# Side-chain recognition between a minibinder and a carrier domain-containing protein

The target was a carrier domain-containing protein.

Target sequence: MTREQISELCVASLAKTLRLSPDRIDTTSKFSRLGLDSAMVVYVMMELEEKLGLEMSMDDLYDYPTIDELSQQLAGRCAARSAA

Starting binder sequence: SNEDLRTLDSVIATLRSIVRNREGLKDEALIRGLARTAEEVRRRVGADDERAQLKLARADYLLEAIERLKEEERAQ

Predicted complex (target, then binder):
Amino acid sequence: MTREQISELCVASLAKTLRLSPDRIDTTSKFSRLGLDSAMVVYVMMELEEKLGLEMSMDDLYDYPTIDELSQQLAGRCAARSAA
Amino acid sequence: SNEDLRTLDSVIATLRSIVRNREGLKDEALIRGLARTAEEVRRRVGADDERAQLKLARADYLLEAIERLKEEERAQ
């Protein structure tokens, strides 16, 4: 999956979790500033793991704490998995 | 501390394996031991330790998932 596709998945999951229109999700804001508590962040991450077929660590959310940063990192992992 | 983070990673990995493989769902001593280890770390780390708090939240989620899976097996 591309970074753009992964970003769209993150936005959709967050919009659903926060009950907002996808257009209201700022992909440059830290997850903590979007109104998510830790349990919500874990829920979104678990959904991403399932849809991407990747294992993620909570360190990923700490190291890449915005949709833009996280989606770029995960796109690299998807590309590496497909090349294997 | 880094040791606490590594401890939580180990707890998470074991819990994730139980959920994924459904092996050890009835091993009450193992599950309680993992929960106790996470709780001991929770008492040591501050609420402002974001990295540890995310790992603790994941451990909590996985422990709840194990309970849901155990309930599903009883219903069969």
């Amino acid at each position: 999956m591309t970074r753009e596709q992964i970003s769209e998945l993150c936005v959709a999951s967050l919009a659903k979790t926060l009950r907002l229109s996808p257009d209201r999700i700022d992909t440059t804001s830290k997850f903590s500033r979007l109104g998510l508590d830790s349990a919500m962040v874990v829920y979104v991450m678990m959904e991403l793991e399932e849809k991407l077929g990747l294992e993620m660590s909570m360190d990923d959310l700490y190291d890449y704490p915005t949709i833009d940063e996280l989606s770029q990192q995960l796109a690299g992992r998807c590309a590496a998995r497909s090349a294997a | 501390s880094n040791e606490d983070l590594r401890t939580l990673d180990s707890v998470i990995a074991t819990l994730r394996s139980i959920v994924r493989n459904r092996e050890g769902l009835k091993d009450e001593a193992l599950i309680r031991g993992l929960a106790r280890t996470a709780e001991e770390v929770r008492r040591r780390v501050g609420a402002d330790d974001e990295r540890a708090q995310l790992k603790l939240a994941r451990a909590d989620y996985l422990l709840e998932a194990i309970e849901r899976l155990k309930e599903e097996e009883r219903a069969q």

All structures and binding outcomes described here were predicted by computation, and none was measured.

## Design 1

Arg51→Phe + Tyr61→Glu ranked lower than its parent, the starting binder. On binder helix 3, Arg51 had formed salt bridges with target Asp59 and Asp63, while Tyr61 lay against target Val42 and Met46. The variant could not be placed reliably, but lost charge pairing and a carboxylate facing nonpolar residues were both plausible costs.

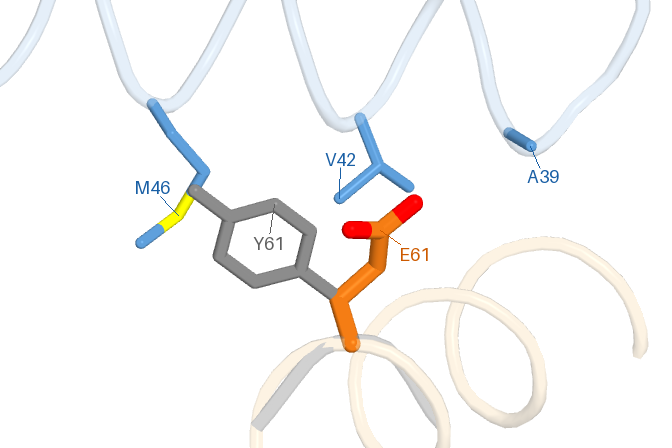
Tyr61→Glu is overlaid on the parent's pose near target Val42 and Met46, with the old side chain gray, the new one orange and target residues blue. These views use one predicted model apiece and draw its polar contacts as dashes; some don't hold up in repeat predictions, and the text doesn't count them.

## Design 2

Arg16→His + Leu54→Tyr was predicted to be deleterious. Arg16, on binder helix 1, had paired with target Glu49 and Glu55, and Leu54, on helix 3, had nestled against target Ser38, Val41 and Met58. The new contacts were uncertain. Histidine, shorter and mostly neutral, probably paired poorly, and tyrosine may have been too bulky.

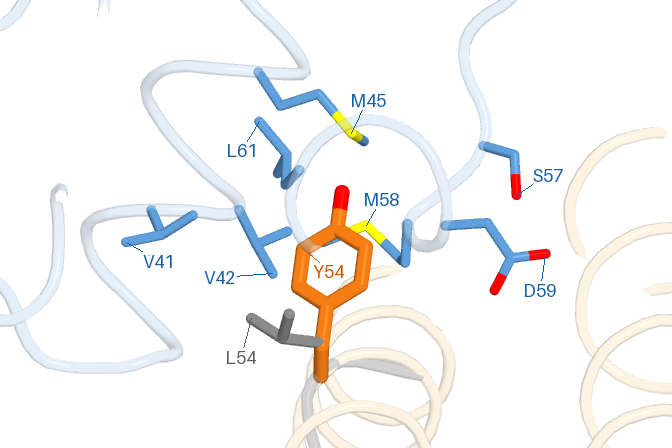
Leu54→Tyr is overlaid on the parent's pose near target Val41, Met45 and Met58.

## Design 3

Computed binding went down with Arg16→Tyr + Arg51→His. The binder's arginines had engaged separate acidic pairs on the target, Glu49 with Glu55 and Asp59 with Asp63. No dependable pose emerged, perhaps because neither replacement carries a steady positive charge.

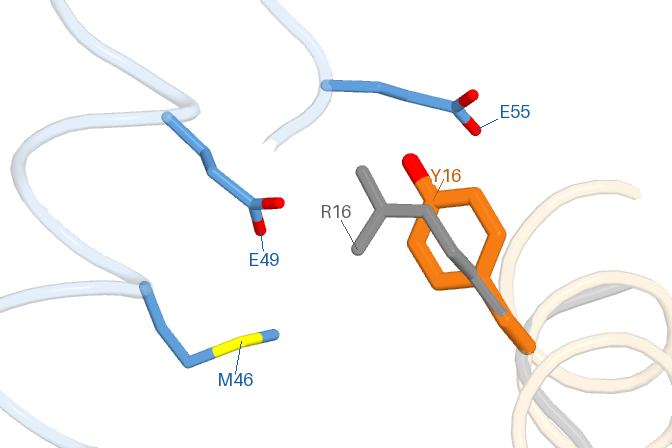
Arg16→Tyr is overlaid on the parent's pose beside target Met46, Glu49 and Glu55.

## Design 4

Leu54→Gln + Tyr61→Glu was predicted to bind worse. Both binder positions had covered nonpolar target surface, including Val41, Val42 and Met46. The resulting arrangement was unclear, but burying polar groups there would probably cost hydration with little in return.

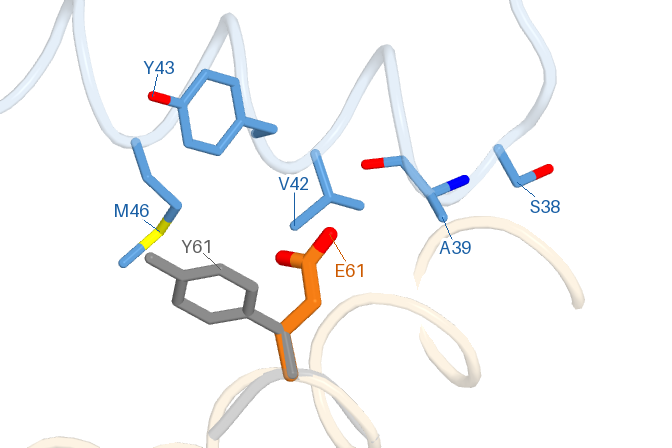
Tyr61→Glu is superimposed on the parent near target Val42, Tyr43 and Met46.

## Design 5

The charge reversals Glu50→Lys + Lys55→Glu ranked lower. On binder helix 3, Glu50 had rested on target Tyr62, while Lys55 touched target Met58 and paired with Asp59. Glutamate at 55 may have turned that attraction into repulsion, though no reliable complex was available to show it.

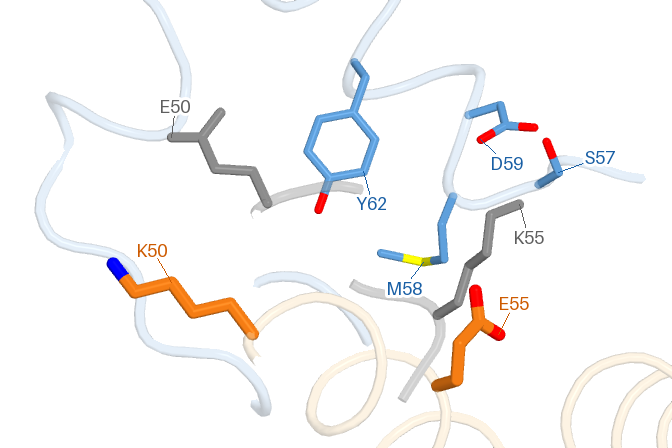
Lys55→Glu + Glu50→Lys is shown with target Met58, Asp59 and Tyr62.

## Design 6

With Lys55→Gln + Tyr61→Trp, computed binding fell. Glutamine could not preserve the binder's salt bridge to target Asp59, and tryptophan may have fitted target Val42 and Met46 less well than tyrosine. The binding geometry remained unresolved.

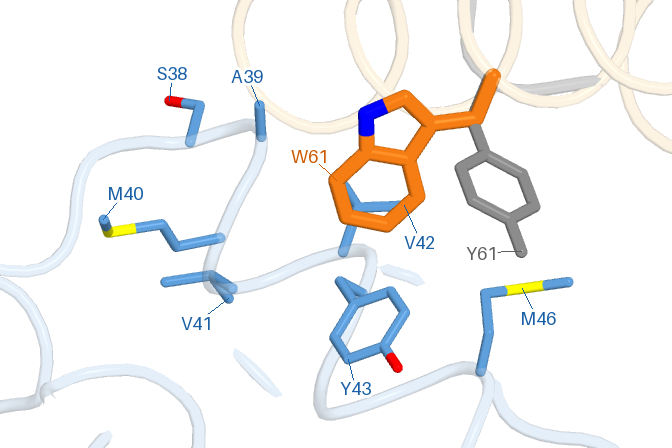
Tyr61→Trp is superimposed on the parent near target Ala39, Val42 and Met46.

## Design 7

Arg51→Ile + Tyr61→Phe was predicted to be deleterious. Binder position 61 kept its ring and lost only a hydroxyl, whereas position 51 lost the charge that had engaged target Asp59 and Asp63. The latter was the larger chemical change, but paired edits and an uncertain pose left the cause open.

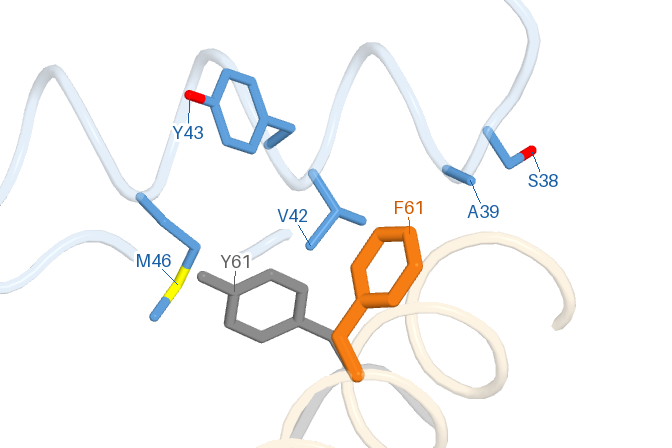
Tyr61→Phe is superimposed on the parent beside target Val42, Tyr43 and Met46.

## Design 8

Leu54→Val + Arg58→Leu was predicted to be beneficial and became the parent. Binder Val54 kept the contacts with target Ser38, Val41 and Met58. One turn along helix 3, Arg58 had lain across target Val42, Met45 and Met58, while pairing with Glu49 and hydrogen-bonding to the Met56 backbone. Leucine retained the packing and gave up both polar interactions.

This largely nonpolar site may have suited a side chain with no charge to bury. Binder Arg16 also still engaged target Glu49 and now bonded to the Met56 backbone itself. Neither edit was tested alone, so the gain belonged to the pair.

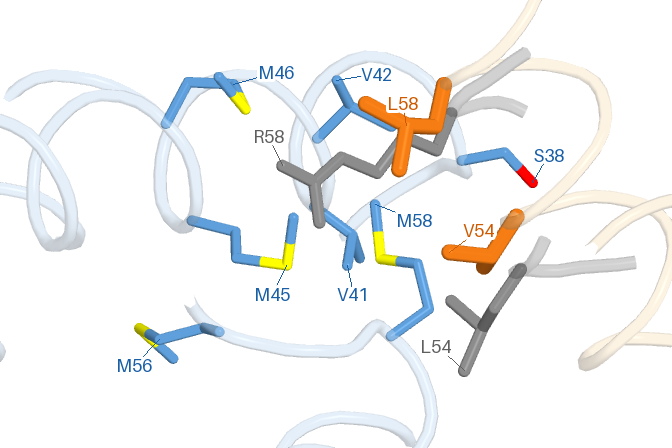
Arg58→Leu + Leu54→Val is shown against target Val41, Val42, Met45 and Met58.

## Design 9

Gly24→Tyr + Arg51→Glu ranked far below the new parent. Gly24, in a binder loop, had made no consistent target contact, whereas Arg51 had paired with target Asp59 and leaned on Tyr62. The variant's placement was doubtful. Repulsion from target Asp59 was one possible cause, and a loop strained by losing glycine another.

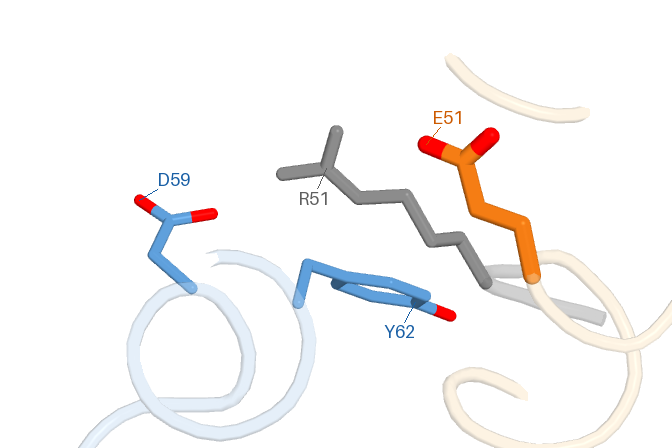
Arg51→Glu is shown beside target Asp59 and Tyr62.

## Design 10

Computed binding dropped sharply with Lys55→Arg + Tyr61→Ser. Arginine preserved the binder's positive charge near target Asp59, but serine was probably too small to cover target Val42 and Met46 as the ring had. Without a trustworthy pose, lost packing remained an inference.

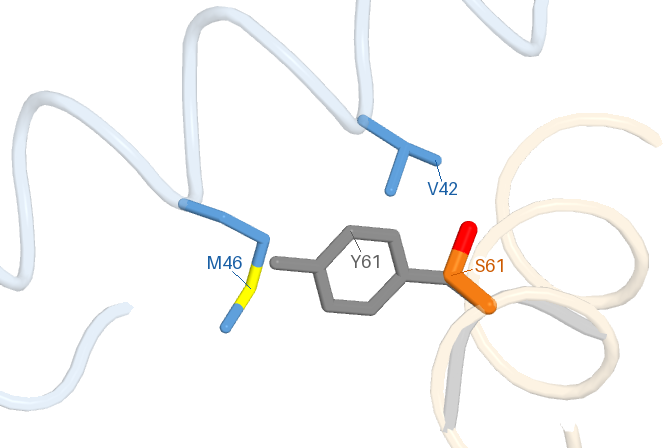
Tyr61→Ser is overlaid on the parent's pose against target Val42 and Met46.

## Design 11

Arg16→Ile + Ala57→Leu was predicted to be strongly deleterious. Isoleucine could reproduce neither the salt bridges to target Glu49 and Glu55 nor the hydrogen bond to Met56. On binder helix 3, Ala57 had sat against target Ser38, where leucine may have lacked room. The new contacts could not be established.

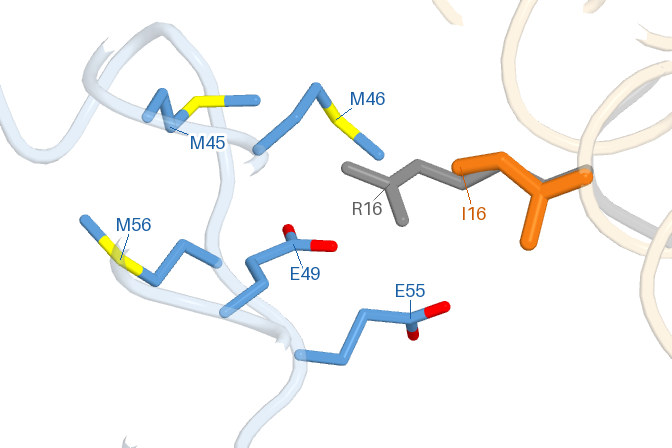
Arg16→Ile is overlaid on the parent's pose near target Glu49, Glu55 and Met56.

## Design 12

Arg16→Phe + Arg51→Lys was predicted to bind much worse. Phenylalanine offered target Glu49 and Glu55 no polar partner. Lysine kept the charge at binder position 51 but lacked arginine's flat guanidinium group, which may have suited target Tyr62. The modelled complex was too uncertain to test either idea.

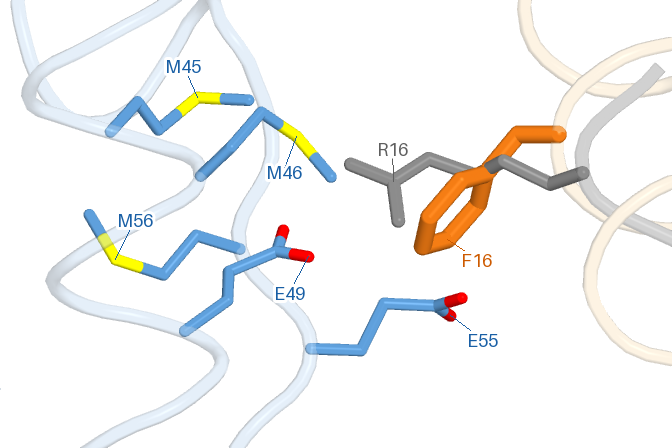
Arg16→Phe is superimposed on the parent near target Glu49, Glu55 and Met56.

## Design 13

Arg16→Trp + Gln53→Thr ranked far lower. Gln53, on binder helix 3, had only grazed target Ser38, so losing the salt bridges and hydrogen bond of binder Arg16 seemed the likelier cause. The edits were not separated, however, and no clear binding mode appeared.

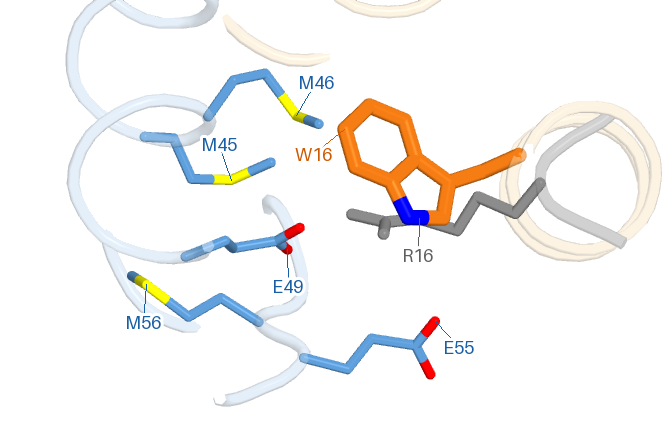
Arg16→Trp is superimposed on the parent beside target Met45, Glu49 and Glu55.

## Design 14

With Ala57→Pro + Leu58→Val, computed binding fell steeply. Proline may have distorted binder helix 3 where it met target Ser38, and valine may have fallen short of target Val42, Met45 and Met58, which leucine had reached. No firm pose supported a choice between these explanations.

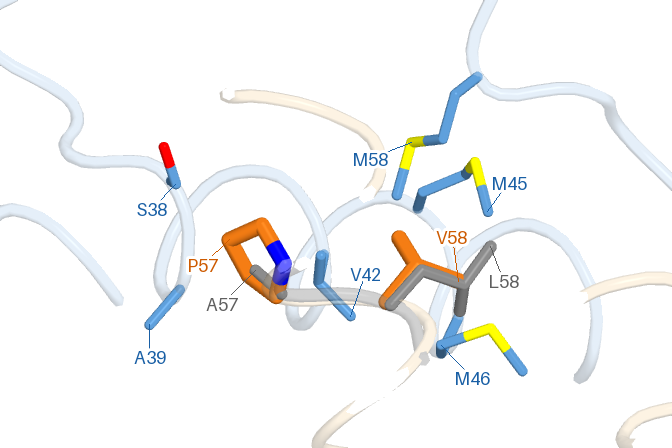
Leu58→Val + Ala57→Pro is overlaid on the parent's pose near target Ser38, Val42, Met45 and Met58.

## Design 15

Asp9→Arg + Arg16→Lys was predicted to be highly deleterious. Asp9, on binder helix 1, had sat near the like-charged target Asp59, and lysine kept binder position 16 positive, so charge alone did not explain the result. Although the new geometry was undetermined, lysine may have been unable to span target Glu49, Glu55 and the Met56 backbone.

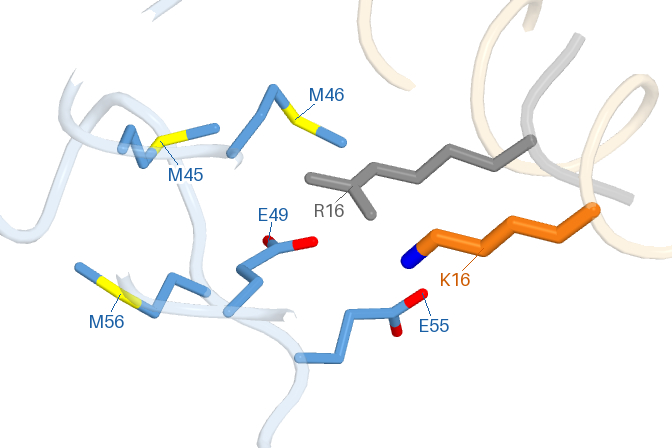
Arg16→Lys is overlaid on the parent's pose beside target Glu49, Glu55 and Met56.

## Design 16

Val54→Leu + Glu64→Ala ranked far higher and became the parent. The restored binder Leu54 kept valine's contacts with target Ser38, Val41 and Met58 and also reached Tyr62. Binder Glu50 regained its packing against target Tyr62, and binder Arg51 its salt bridge to target Asp63. Binder Arg16 lost its packing against target Glu55 but kept the charge pair.

The longer leucine, which also favors helices more than valine does, may have seated helix 3 better. Position 64 on that helix made no lasting target contact before or after, though alanine could have helped by stabilizing the helix or removing negative charge opposite an acidic target. The share of each edit was unknown.

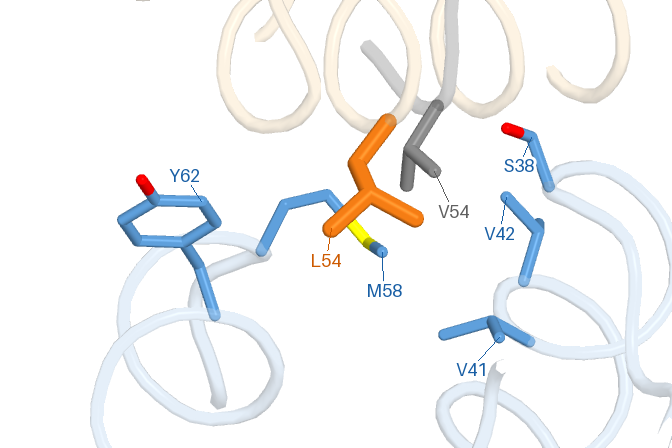
Val54→Leu is shown among target Ser38, Val41, Met58 and Tyr62.

## Design 17

Asp9→Asn + Leu54→Arg was predicted to bind far worse than this parent. Asparagine removed a like charge near target Asp59, but arginine brought a long, charged side chain to the site lined by target Val41, Met58 and Tyr62. That mismatch may have outweighed any relief, although the binder could not be positioned with confidence.

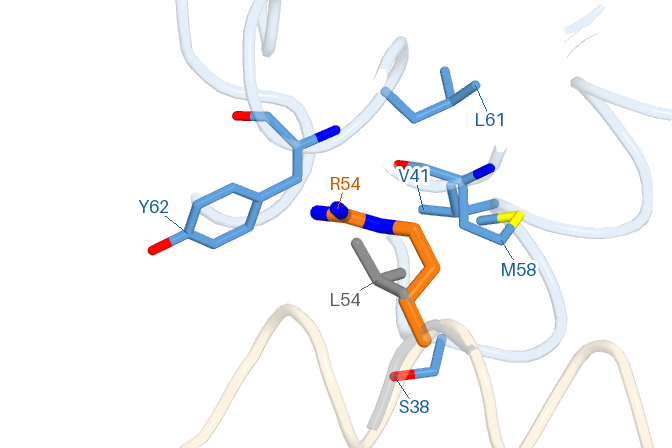
Leu54→Arg is superimposed on the parent among target Val41, Met58 and Tyr62.

## Design 18

Computed binding went down greatly with Arg16→Gln + Tyr61→Phe. Glutamine can donate hydrogen bonds but could not replace the salt bridges to target Glu49 and Glu55. The pose was unreliable, and as in design 7, phenylalanine at binder position 61 accompanied the loss of an arginine, leaving its own effect unknown.

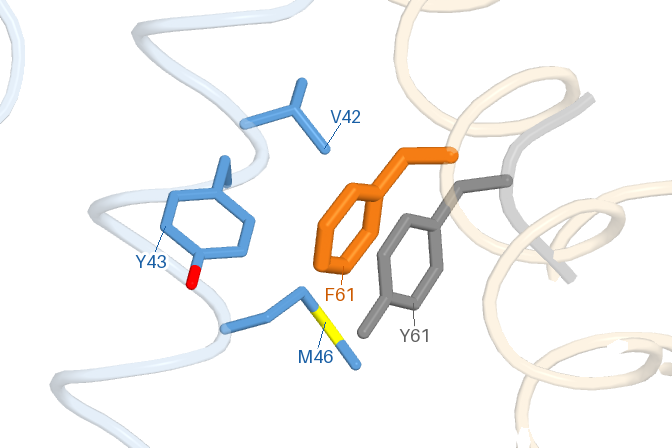
Tyr61→Phe is shown with target Val42, Tyr43 and Met46.

## Design 19

Arg20→Met + Leu54→Phe ranked much lower. Methionine removed the charge through which Arg20, on binder helix 1, had paired with target Glu55. A rigid ring may also have fitted poorly among target Val41, Met58 and Tyr62, though the variant's contacts stayed ill-defined.

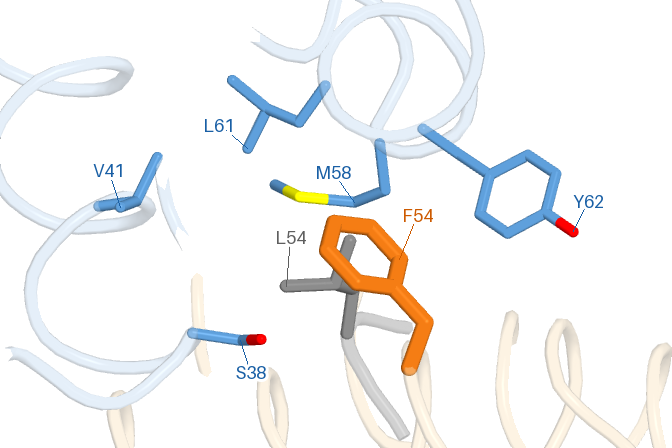
Leu54→Phe is shown among target Val41, Met58 and Tyr62.

## What the predictions favored

Design 16 was the best overall, with a confidently modelled interface and far better predicted binding than the start. Because position 54 had returned to leucine, its net edits were Arg58→Leu + Glu64→Ala.

Final binder sequence: SNEDLRTLDSVIATLRSIVRNREGLKDEALIRGLARTAEEVRRRVGADDERAQLKLALADYLLAAIERLKEEERAQ

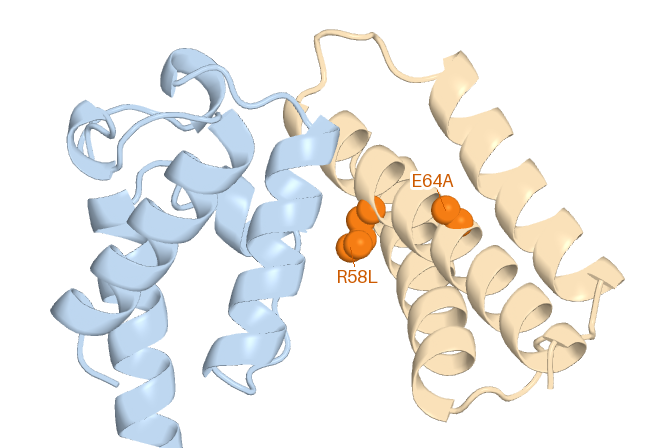
The final complex is shown with the target pale blue, the binder pale orange and the side chains from Arg58→Leu + Glu64→Ala as orange spheres.

The predictions favored a nonpolar ridge on binder helix 3: Leu54 against target Val41, Met58 and Tyr62, Leu58 against target Val42, Met45 and Met58, a small Ala57 at target Ser38, and the Tyr61 ring over target Val42 and Met46. Positive binder residues flanked it, with Arg16 at target Glu49 and Glu55, Arg20 at target Glu55, Arg51 at target Asp59 and Asp63, and Lys55 at target Asp59.

They disfavored designs that replaced binder Arg16 or Arg51, even with lysine, introduced acids at 51, 55 or 61, put polar or aromatic residues at 54, or put leucine or proline at 57. Since every edit came with a partner, these preferences were best supported where they recurred, at binder positions 16, 51, 54 and 61.